The binder covers a broad surface on an ABC transporter substrate-binding protein from Hyphomicrobiales: largely nonpolar helix faces, strands that offer backbone hydrogen bonds, and the loops between them. It is a 90-residue minibinder.

Target sequence: MARSTASPASCRPSRRRRWAPRRCCVTARGSIAELQFGQLARRAGLKPEDFTFVAVGAPNTSYGALISKQVDANMTFEPSSSMCVVLKTCRTLYRAGIATEPPEVVGTNGASVVAVMTRDAIAKSPHVAEALIAAARDAEAFIQAPGNFDELLKIAQGFFKFDMPRGDEIMAVSLKDAVPSYRIPISRPALKQIADNMLATRQVEAVVDTAPLLYEKAP

Starting binder: GHFDFDDFDFNSFFLIFLFIFFRKLKKRVKDEDFYFFFDPVDLLNRKDPDDYYIIFAVEDFGDDSGGSFDSFQPQFFKPFDKFFDSFFNR

A model of the two together, with the target as the first chain:
């Protein structure tokens, strides 16, 4: 999950006209979040001139921009969605984890963040690639074990401090919603769908062949 | 391995996976300079994506979209209401 960490994006709604483009906060410009929202908007009949993307980075910042009406929509990840649901301060437009359409968006599930090594590094040190995969499987097993949820919640509370009413409830709901997404097998069709989407939206000029990019032993 | 934290959103629940992953990894190898995590769009936009192998994914689901309740909402979000109702009523 590569995200913008360096560019301060301004989430500033247009105030001059009734028909001004709507603003949508994404984690980063040129990210999978931007690509996904663009496809959702296209399916909803919106043209690119109907909205503008603004990069805000963190889900908490994205949520804040949404409820302060600095932007009209966001495309982000937990805990932003759970804040909307628990606090009833915003509405859900789309949930990738439960949606069955559209195919060009749900079809990208299973490749949200990718771990890579260079081909030279694997050739030189194949035991490192094996160790990374094994550690990832151990982490997946830990996260997916229902008996570990309380420990997961304590870990999450160490990284996130919700200075708001019902913060503990939001954290627990958000973590429960996020846990199923932590699967380490990469979906080959999802990676291809991402590449096809990038061509369709002209982020690349030619078909990107994704099959050679997958390590033979990848889960 | 090189591990570029500037390319990640450290306020996301991805940090929970990373914390656990690093604990498991330290038991298996001592050198962490050989791997990276990417947004797949970022990877596919690189000059030399063929220099890399993808060895696993981490987050299986895509992102969520939320919308504001303000007065600009009806025209922008009305197509989404119909669209999303179709998804959740199937």

Structures and effects alike come from computer prediction, and none is confirmed by experiment. Each design is compared with its parent, the best binder so far.

## Design 1

Problem: What follows from valine in place of Arg28, tyrosine in place of Asp63 and asparagine in place of Phe69, all in binder loops?

Solution: The predicted effect is neutral. Tyr63 adds packing on target Ile32 and Ala33, but Val28 loses the salt bridge to target Asp138 and Asn69 packs only lightly. Gains and losses may cancel.

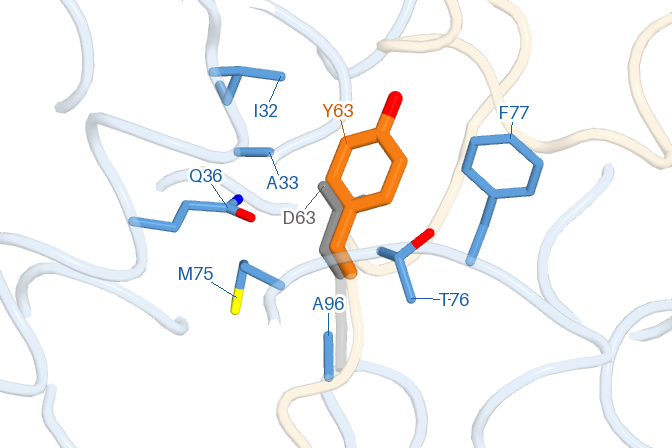
Tyrosine (orange) in place of Asp63 (gray), with target Ile32, Ala33 and Phe77 (blue). These views use one predicted model apiece and draw its polar contacts as dashes; a bond that most other predictions lack is treated as absent in the text.

## Design 2

Problem: How do the binder's strands take threonine in place of Tyr52, leucine in place of Phe56 and alanine in place of Ser65?

Solution: The predicted effect is negative. Thr52 loses target Val116, Leu56 loses target Ile184, and Ala65 lacks the hydroxyl that bonded to target Asn74's backbone. Any of these could be responsible.

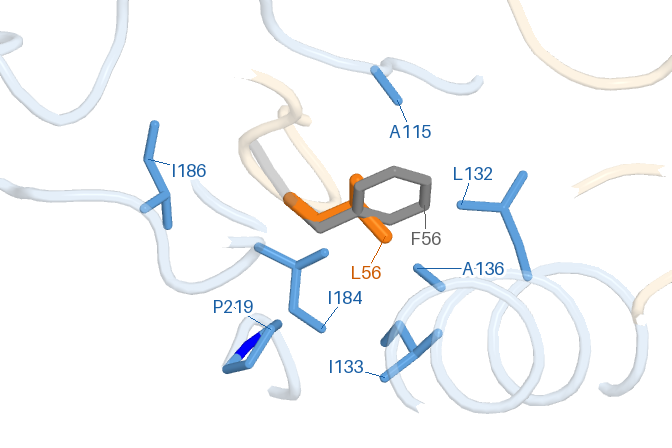
Leucine in place of Phe56, with target Leu132, Ile133 and Ile184.

## Design 3

Problem: What about tyrosines in place of first-helix Phe13 and Leu25, with proline in place of loop residue Gly62?

Solution: Together they are predicted to be neutral. The tyrosines add hydrogen bonds to target Ser174 and Asp138, which may only repay the cost of taking polar groups out of water.

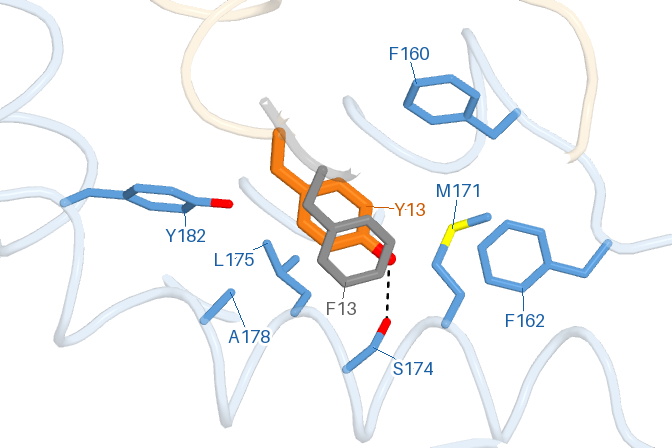
Tyrosine in place of Phe13, with target Met171, Ser174 and Tyr182.

## Design 4

Problem: How does leucine fare in place of first-strand Ile54 and Phe56 and third-helix Phe84?

Solution: The prediction is negative. Leu54 gains neighbors, but Leu56 loses target Pro219, and Leu84 trades target Leu93 and Tyr94 for Arg91. Leucine may cover these surfaces less fully than the rings do.

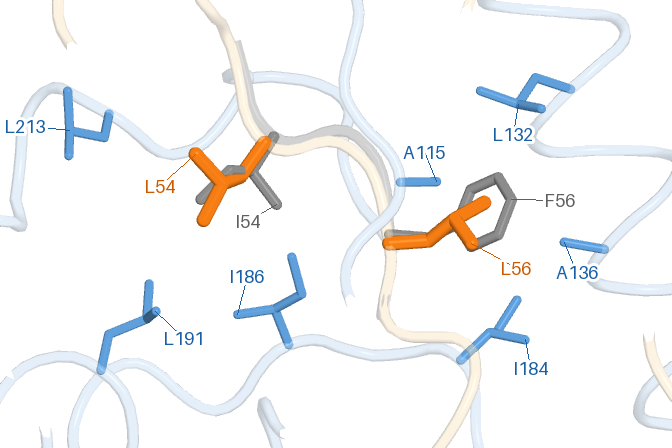
Leucines in place of Ile54 and Phe56, with target Leu132, Ile186 and Leu191.

## Design 5

Problem: What comes of leucine in place of Asp39 and tryptophan in place of Glu59, both in loops, plus methionine in place of third-helix Phe76?

Solution: Little change is predicted. The binder shifts, Trp59 lies against target Asn109 and Arg183, and Leu39 exchanges target Ile32 for Val116. Met76 loses target Arg22 and Leu46, perhaps offsetting the new packing.

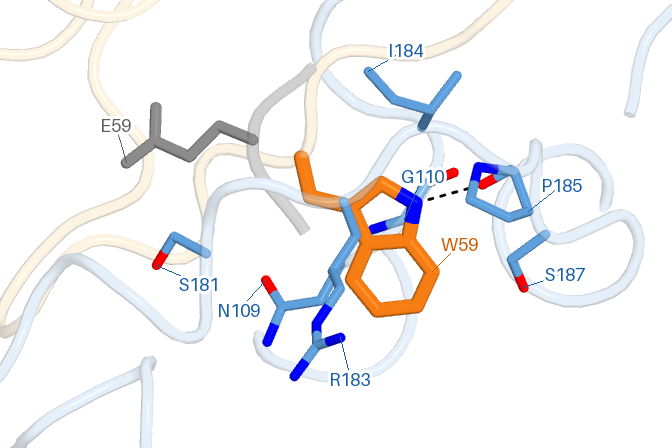
Tryptophan in place of Glu59, with target Asn109, Arg183 and Pro185.

## Design 6

Problem: In and beside the strands, what happens with tyrosine in place of Asp51, serine in place of Phe56 and glutamine in place of Ser65?

Solution: A strongly negative effect is predicted. The binder repositions, and small, polar Ser56 leaves the patch around target Leu132, Ile133 and Ala136. That is a plausible cause, but Tyr51 also loses backbone pairing with target Arg119, and Gln65 with target Leu93 and Tyr94.

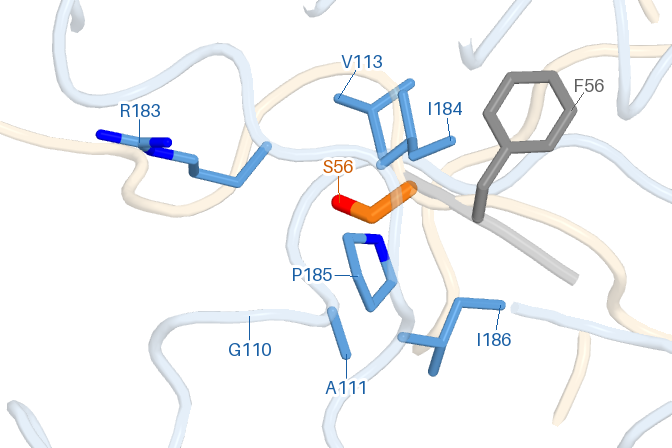
Serine in place of Phe56, with the old binder overlaid on the new pose, near target Ile184 and Ile186.

## Design 7

Problem: Does valine in place of loop residue Phe36 matter?

Solution: Its predicted effect is neutral. Val36 stops packing against target Val116 but keeps their backbone hydrogen bond, suggesting that the ring is dispensable here.

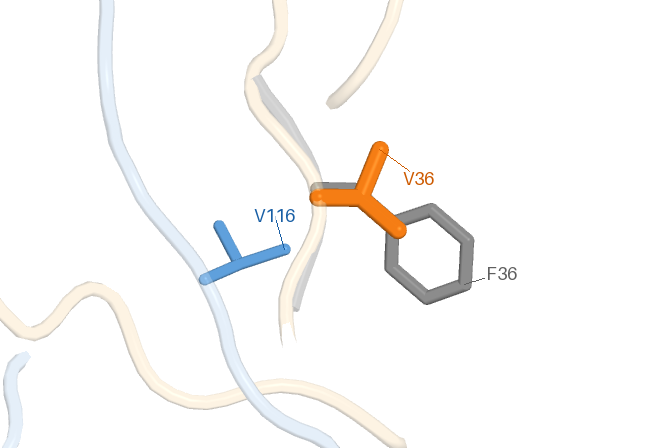
Valine in place of Phe36, with target Val116.

## Design 8

Problem: What does phenylalanine do in place of loop residue Asp39?

Solution: The prediction is essentially unchanged. Like Leu39 earlier, Phe39 leaves target Ile32 for Val114 and Val116 as the binder shifts. The two arrangements seem comparable.

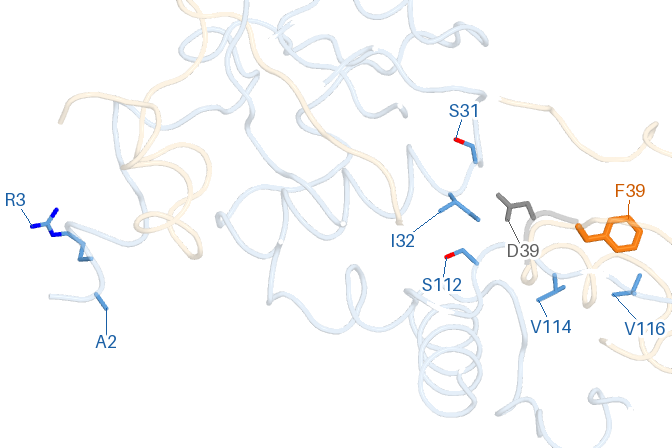
Phenylalanine in place of Asp39, with target Ile32, Val114 and Val116.

## Design 9

Problem: What results from proline in place of loop residue Phe8, leucine in place of first-strand Tyr53 and asparagine in place of terminal Arg90?

Solution: The net predicted effect is neutral. Leu53 loses a hydrogen bond to target Arg119 but retains backbone pairing with target Met117 and much of the packing. The other two positions have little contact to lose.

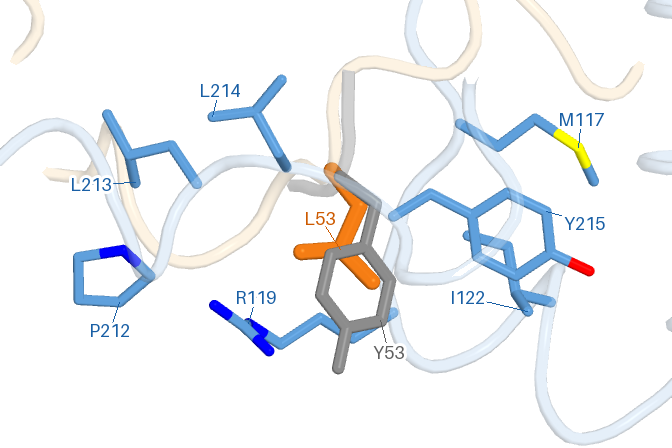
Leucine in place of Tyr53, with target Met117, Arg119 and Tyr215.

## Design 10

Problem: How does glutamate fare in place of loop residue Asp63?

Solution: It comes out neutral in the prediction. The longer side chain keeps the charge and the contacts with target Met75, Thr76 and Phe77. Reaching target Ala33 apparently adds little.

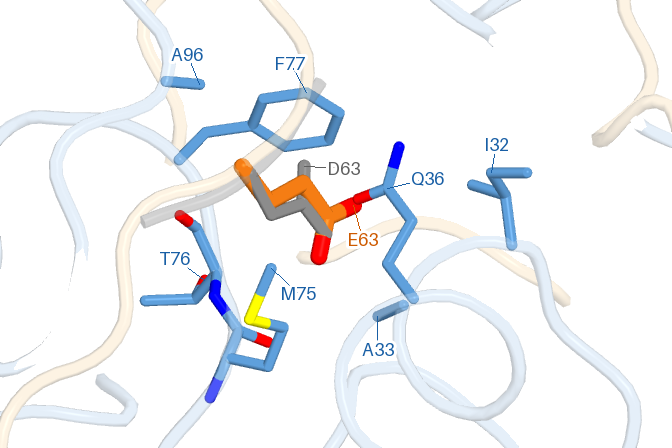
Glutamate in place of Asp63, with target Ala33, Met75 and Phe77.

## Design 11

Problem: What follows from methionine in place of Phe14 and histidine in place of Phe17, on the first helix, with serine in place of Asp63?

Solution: This combination has a negative predicted effect. Neither helix replacement holds a steady contact, whereas Phe17 lay against target Ala136, Ile143 and Tyr182. Lost nonpolar packing is a likely cause, though Ser63 also loses target Phe77.

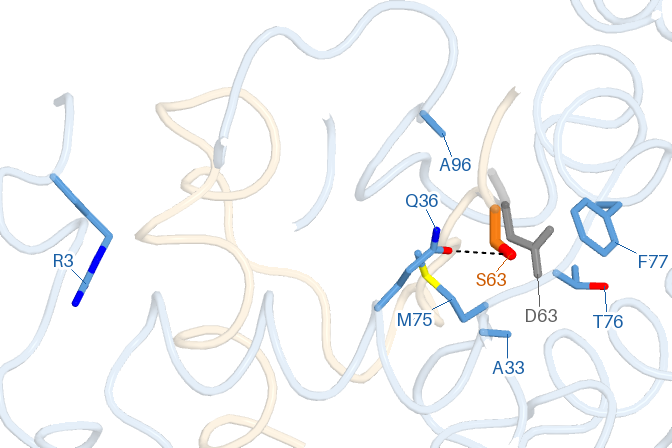
Serine in place of Asp63, with target Gln36, Met75 and Phe77.

## Design 12

Problem: What about leucine in place of first-helix Phe14 and, in loops, arginine in place of Phe61 and valine in place of Phe72?

Solution: The predicted effect is negligible. Arg61 forms a salt bridge with target Glu78 but approaches target Arg95, so attraction and repulsion may balance. Leu14 keeps its backbone bond to target Tyr182, and position 72 still has no lasting contact.

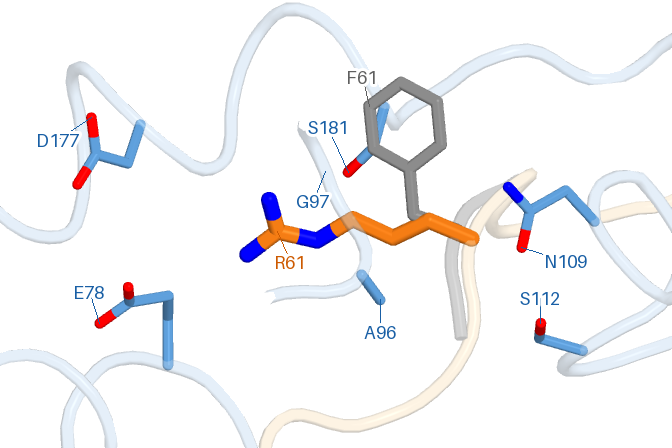
Arginine in place of Phe61, with target Glu78, Gly97 and Ser181.

## Design 13

Problem: What does lysine do in place of loop residue Phe36?

Solution: Its predicted effect is negative. Lys36 loses both the packing and the backbone bond with target Val116. Since valine kept that bond and was tolerated, a charge beside this nonpolar residue may disrupt the pairing.

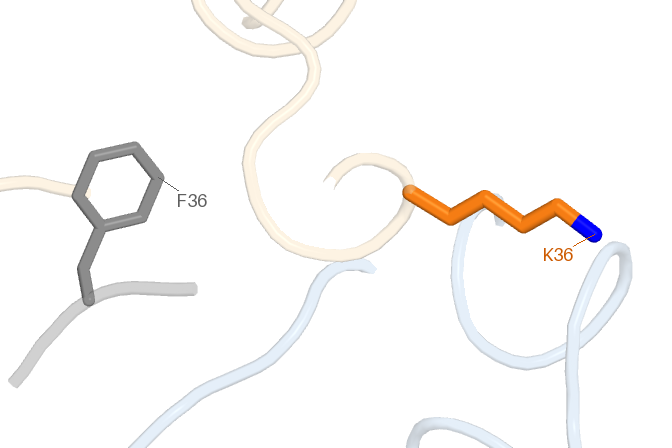
Lysine in place of Phe36, with the old binder overlaid on the new pose and no target residue near enough to draw.

## Design 14

Problem: What does lysine do in place of the binder's third-helix Pro79?

Solution: The predicted effect is positive, and this design becomes the parent. Proline rested on target Ala44, while lysine only grazes target Ala44 and Leu46, so local contacts do not explain the gain. Removing proline may steady the helix. Elsewhere, binder Asp33 gains backbone pairing with target Thr118.

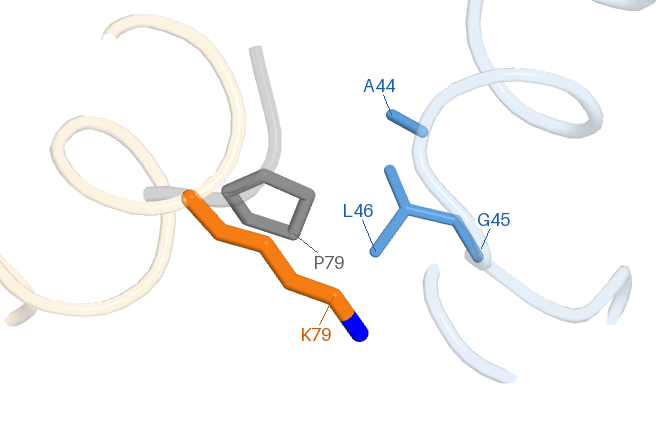
Lysine in place of binder Pro79, with target Ala44, Gly45 and Leu46.

## Design 15

Problem: How does phenylalanine fare in place of first-helix Ser12?

Solution: A neutral effect is predicted. Serine merely brushed target Phe160, whereas the ring settles against target Pro79, Phe160 and Phe162. Binder Asp39 meanwhile loses target Ile32, possibly offsetting this.

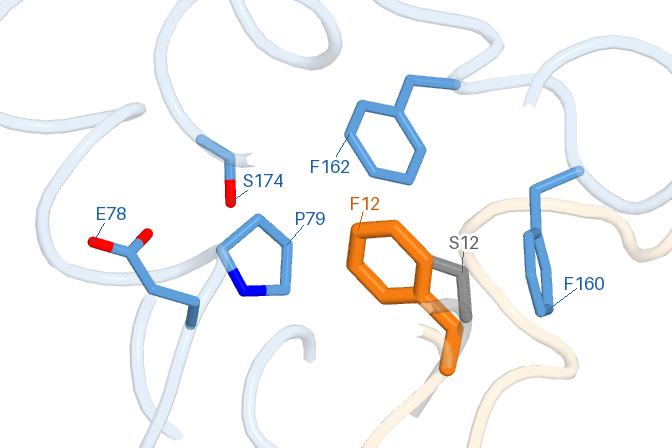
Phenylalanine in place of Ser12, with target Pro79, Phe160 and Phe162.

## Design 16

Problem: What comes of leucine in place of first-helix Phe17, proline in place of loop residue Phe37 and arginine in place of third-helix Phe80?

Solution: The prediction is positive, making this the new parent. All three positions nevertheless shed contacts: Leu17 touches only target Ile143 and Ile155, Pro37 loses backbone pairing with target Val114, and Arg80 has no steady partner. The gain may come from the accompanying shift of the binder, which brings its Asp7 to target Asn60 and its Phe8 to target Pro79. No single replacement can be credited.

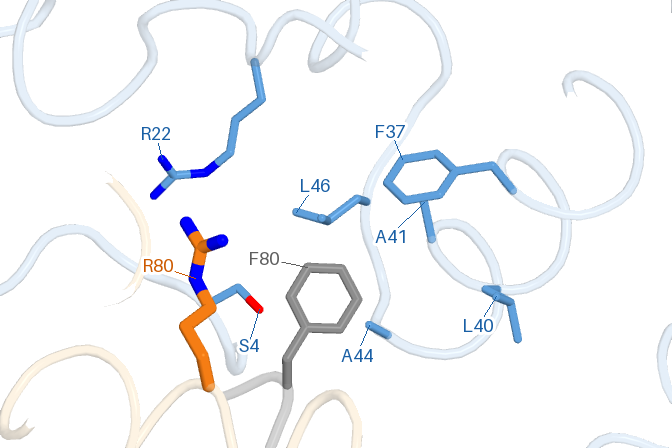
Arginine in place of Phe80, with target Phe37, Ala44 and Leu46.

## Design 17

Problem: Does valine in place of loop residue Phe34 matter?

Solution: The predicted effect is strongly negative. Phenylalanine spans target Ala115, Met117 and Leu132, while valine reaches only the last two and probably underfills this nonpolar site.

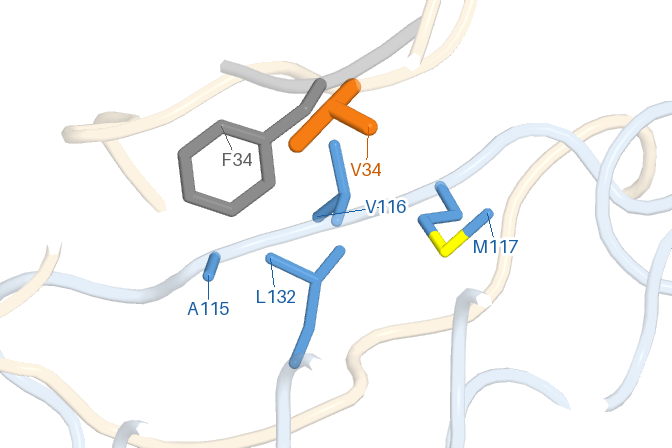
Valine in place of Phe34, with target Ala115, Met117 and Leu132.

## Design 18

Problem: What happens with tyrosine in place of Phe34 and tryptophan in place of Phe38, in one loop, plus lysine in place of first-strand Tyr52?

Solution: A large negative effect is predicted. Tyr34 loses target Ala115 and Leu132, perhaps because its hydroxyl resists burial. Trp38 also loses target Val116, and Lys52 loses target Thr118, so the cause may be shared.

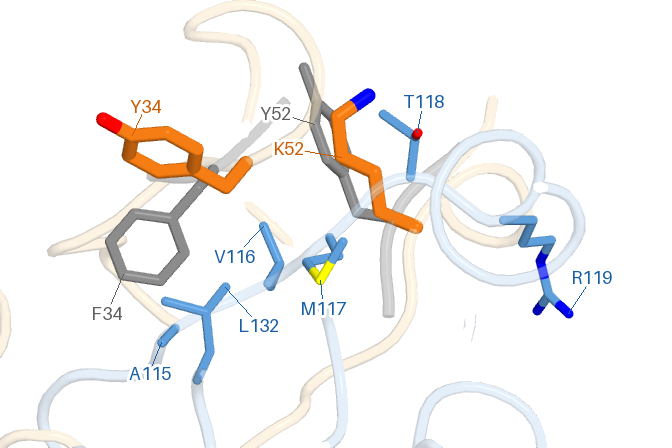
Lysine in place of Tyr52 and tyrosine in place of Phe34, with target Val116, Met117 and Leu132.

## What the target wants

Design 16 is the best overall, with a strongly positive predicted effect relative to the start. It carries Leu17, Pro37, Lys79 and Arg80.

Final binder: GHFDFDDFDFNSFFLILLFIFFRKLKKRVKDEDFYFPFDPVDLLNRKDPDDYYIIFAVEDFGDDSGGSFDSFQPQFFKKRDKFFDSFFNR

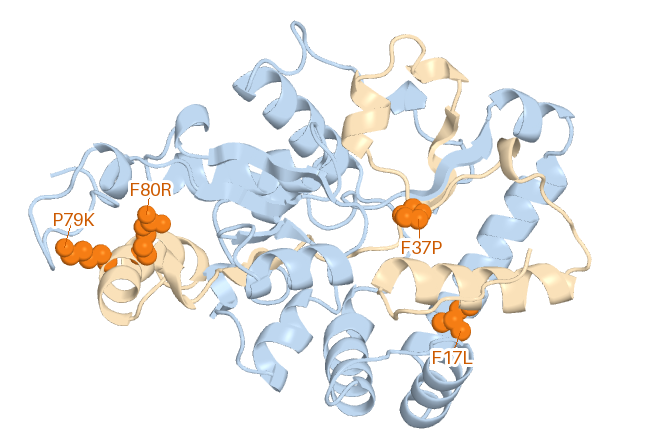
The final complex, with the target pale blue, the binder pale orange and side chains that differ from the start as orange spheres.

The predictions favor backbone pairing flanked by nonpolar packing. Binder residues 33 to 38 and 53 to 58 run along target Val113 to Thr118, and binder residues 64 to 67 pair with the target strands around Asn74 and Leu93. The binder's first helix covers target Ala136, Ile143 and Phe160 with hydrophobic side chains.

The clearest preference is for phenylalanine at binder position 34, against target Ala115, Met117 and Leu132. Single replacements also favor lysine over proline at 79 and, in the starting design, a nonpolar residue at 36. Phenylalanine at 56 and a hydrophobic residue at 17 appear favored too, though that evidence comes only from combined replacements. Positions 39 and 63 tolerate varied chemistry.

The predictions argue against shrinking the binder's Phe34 or placing lysine at 36 and, less certainly, against polar groups at 17, 34 or 56. Extra contacts alone, as at position 12, need not improve predicted binding.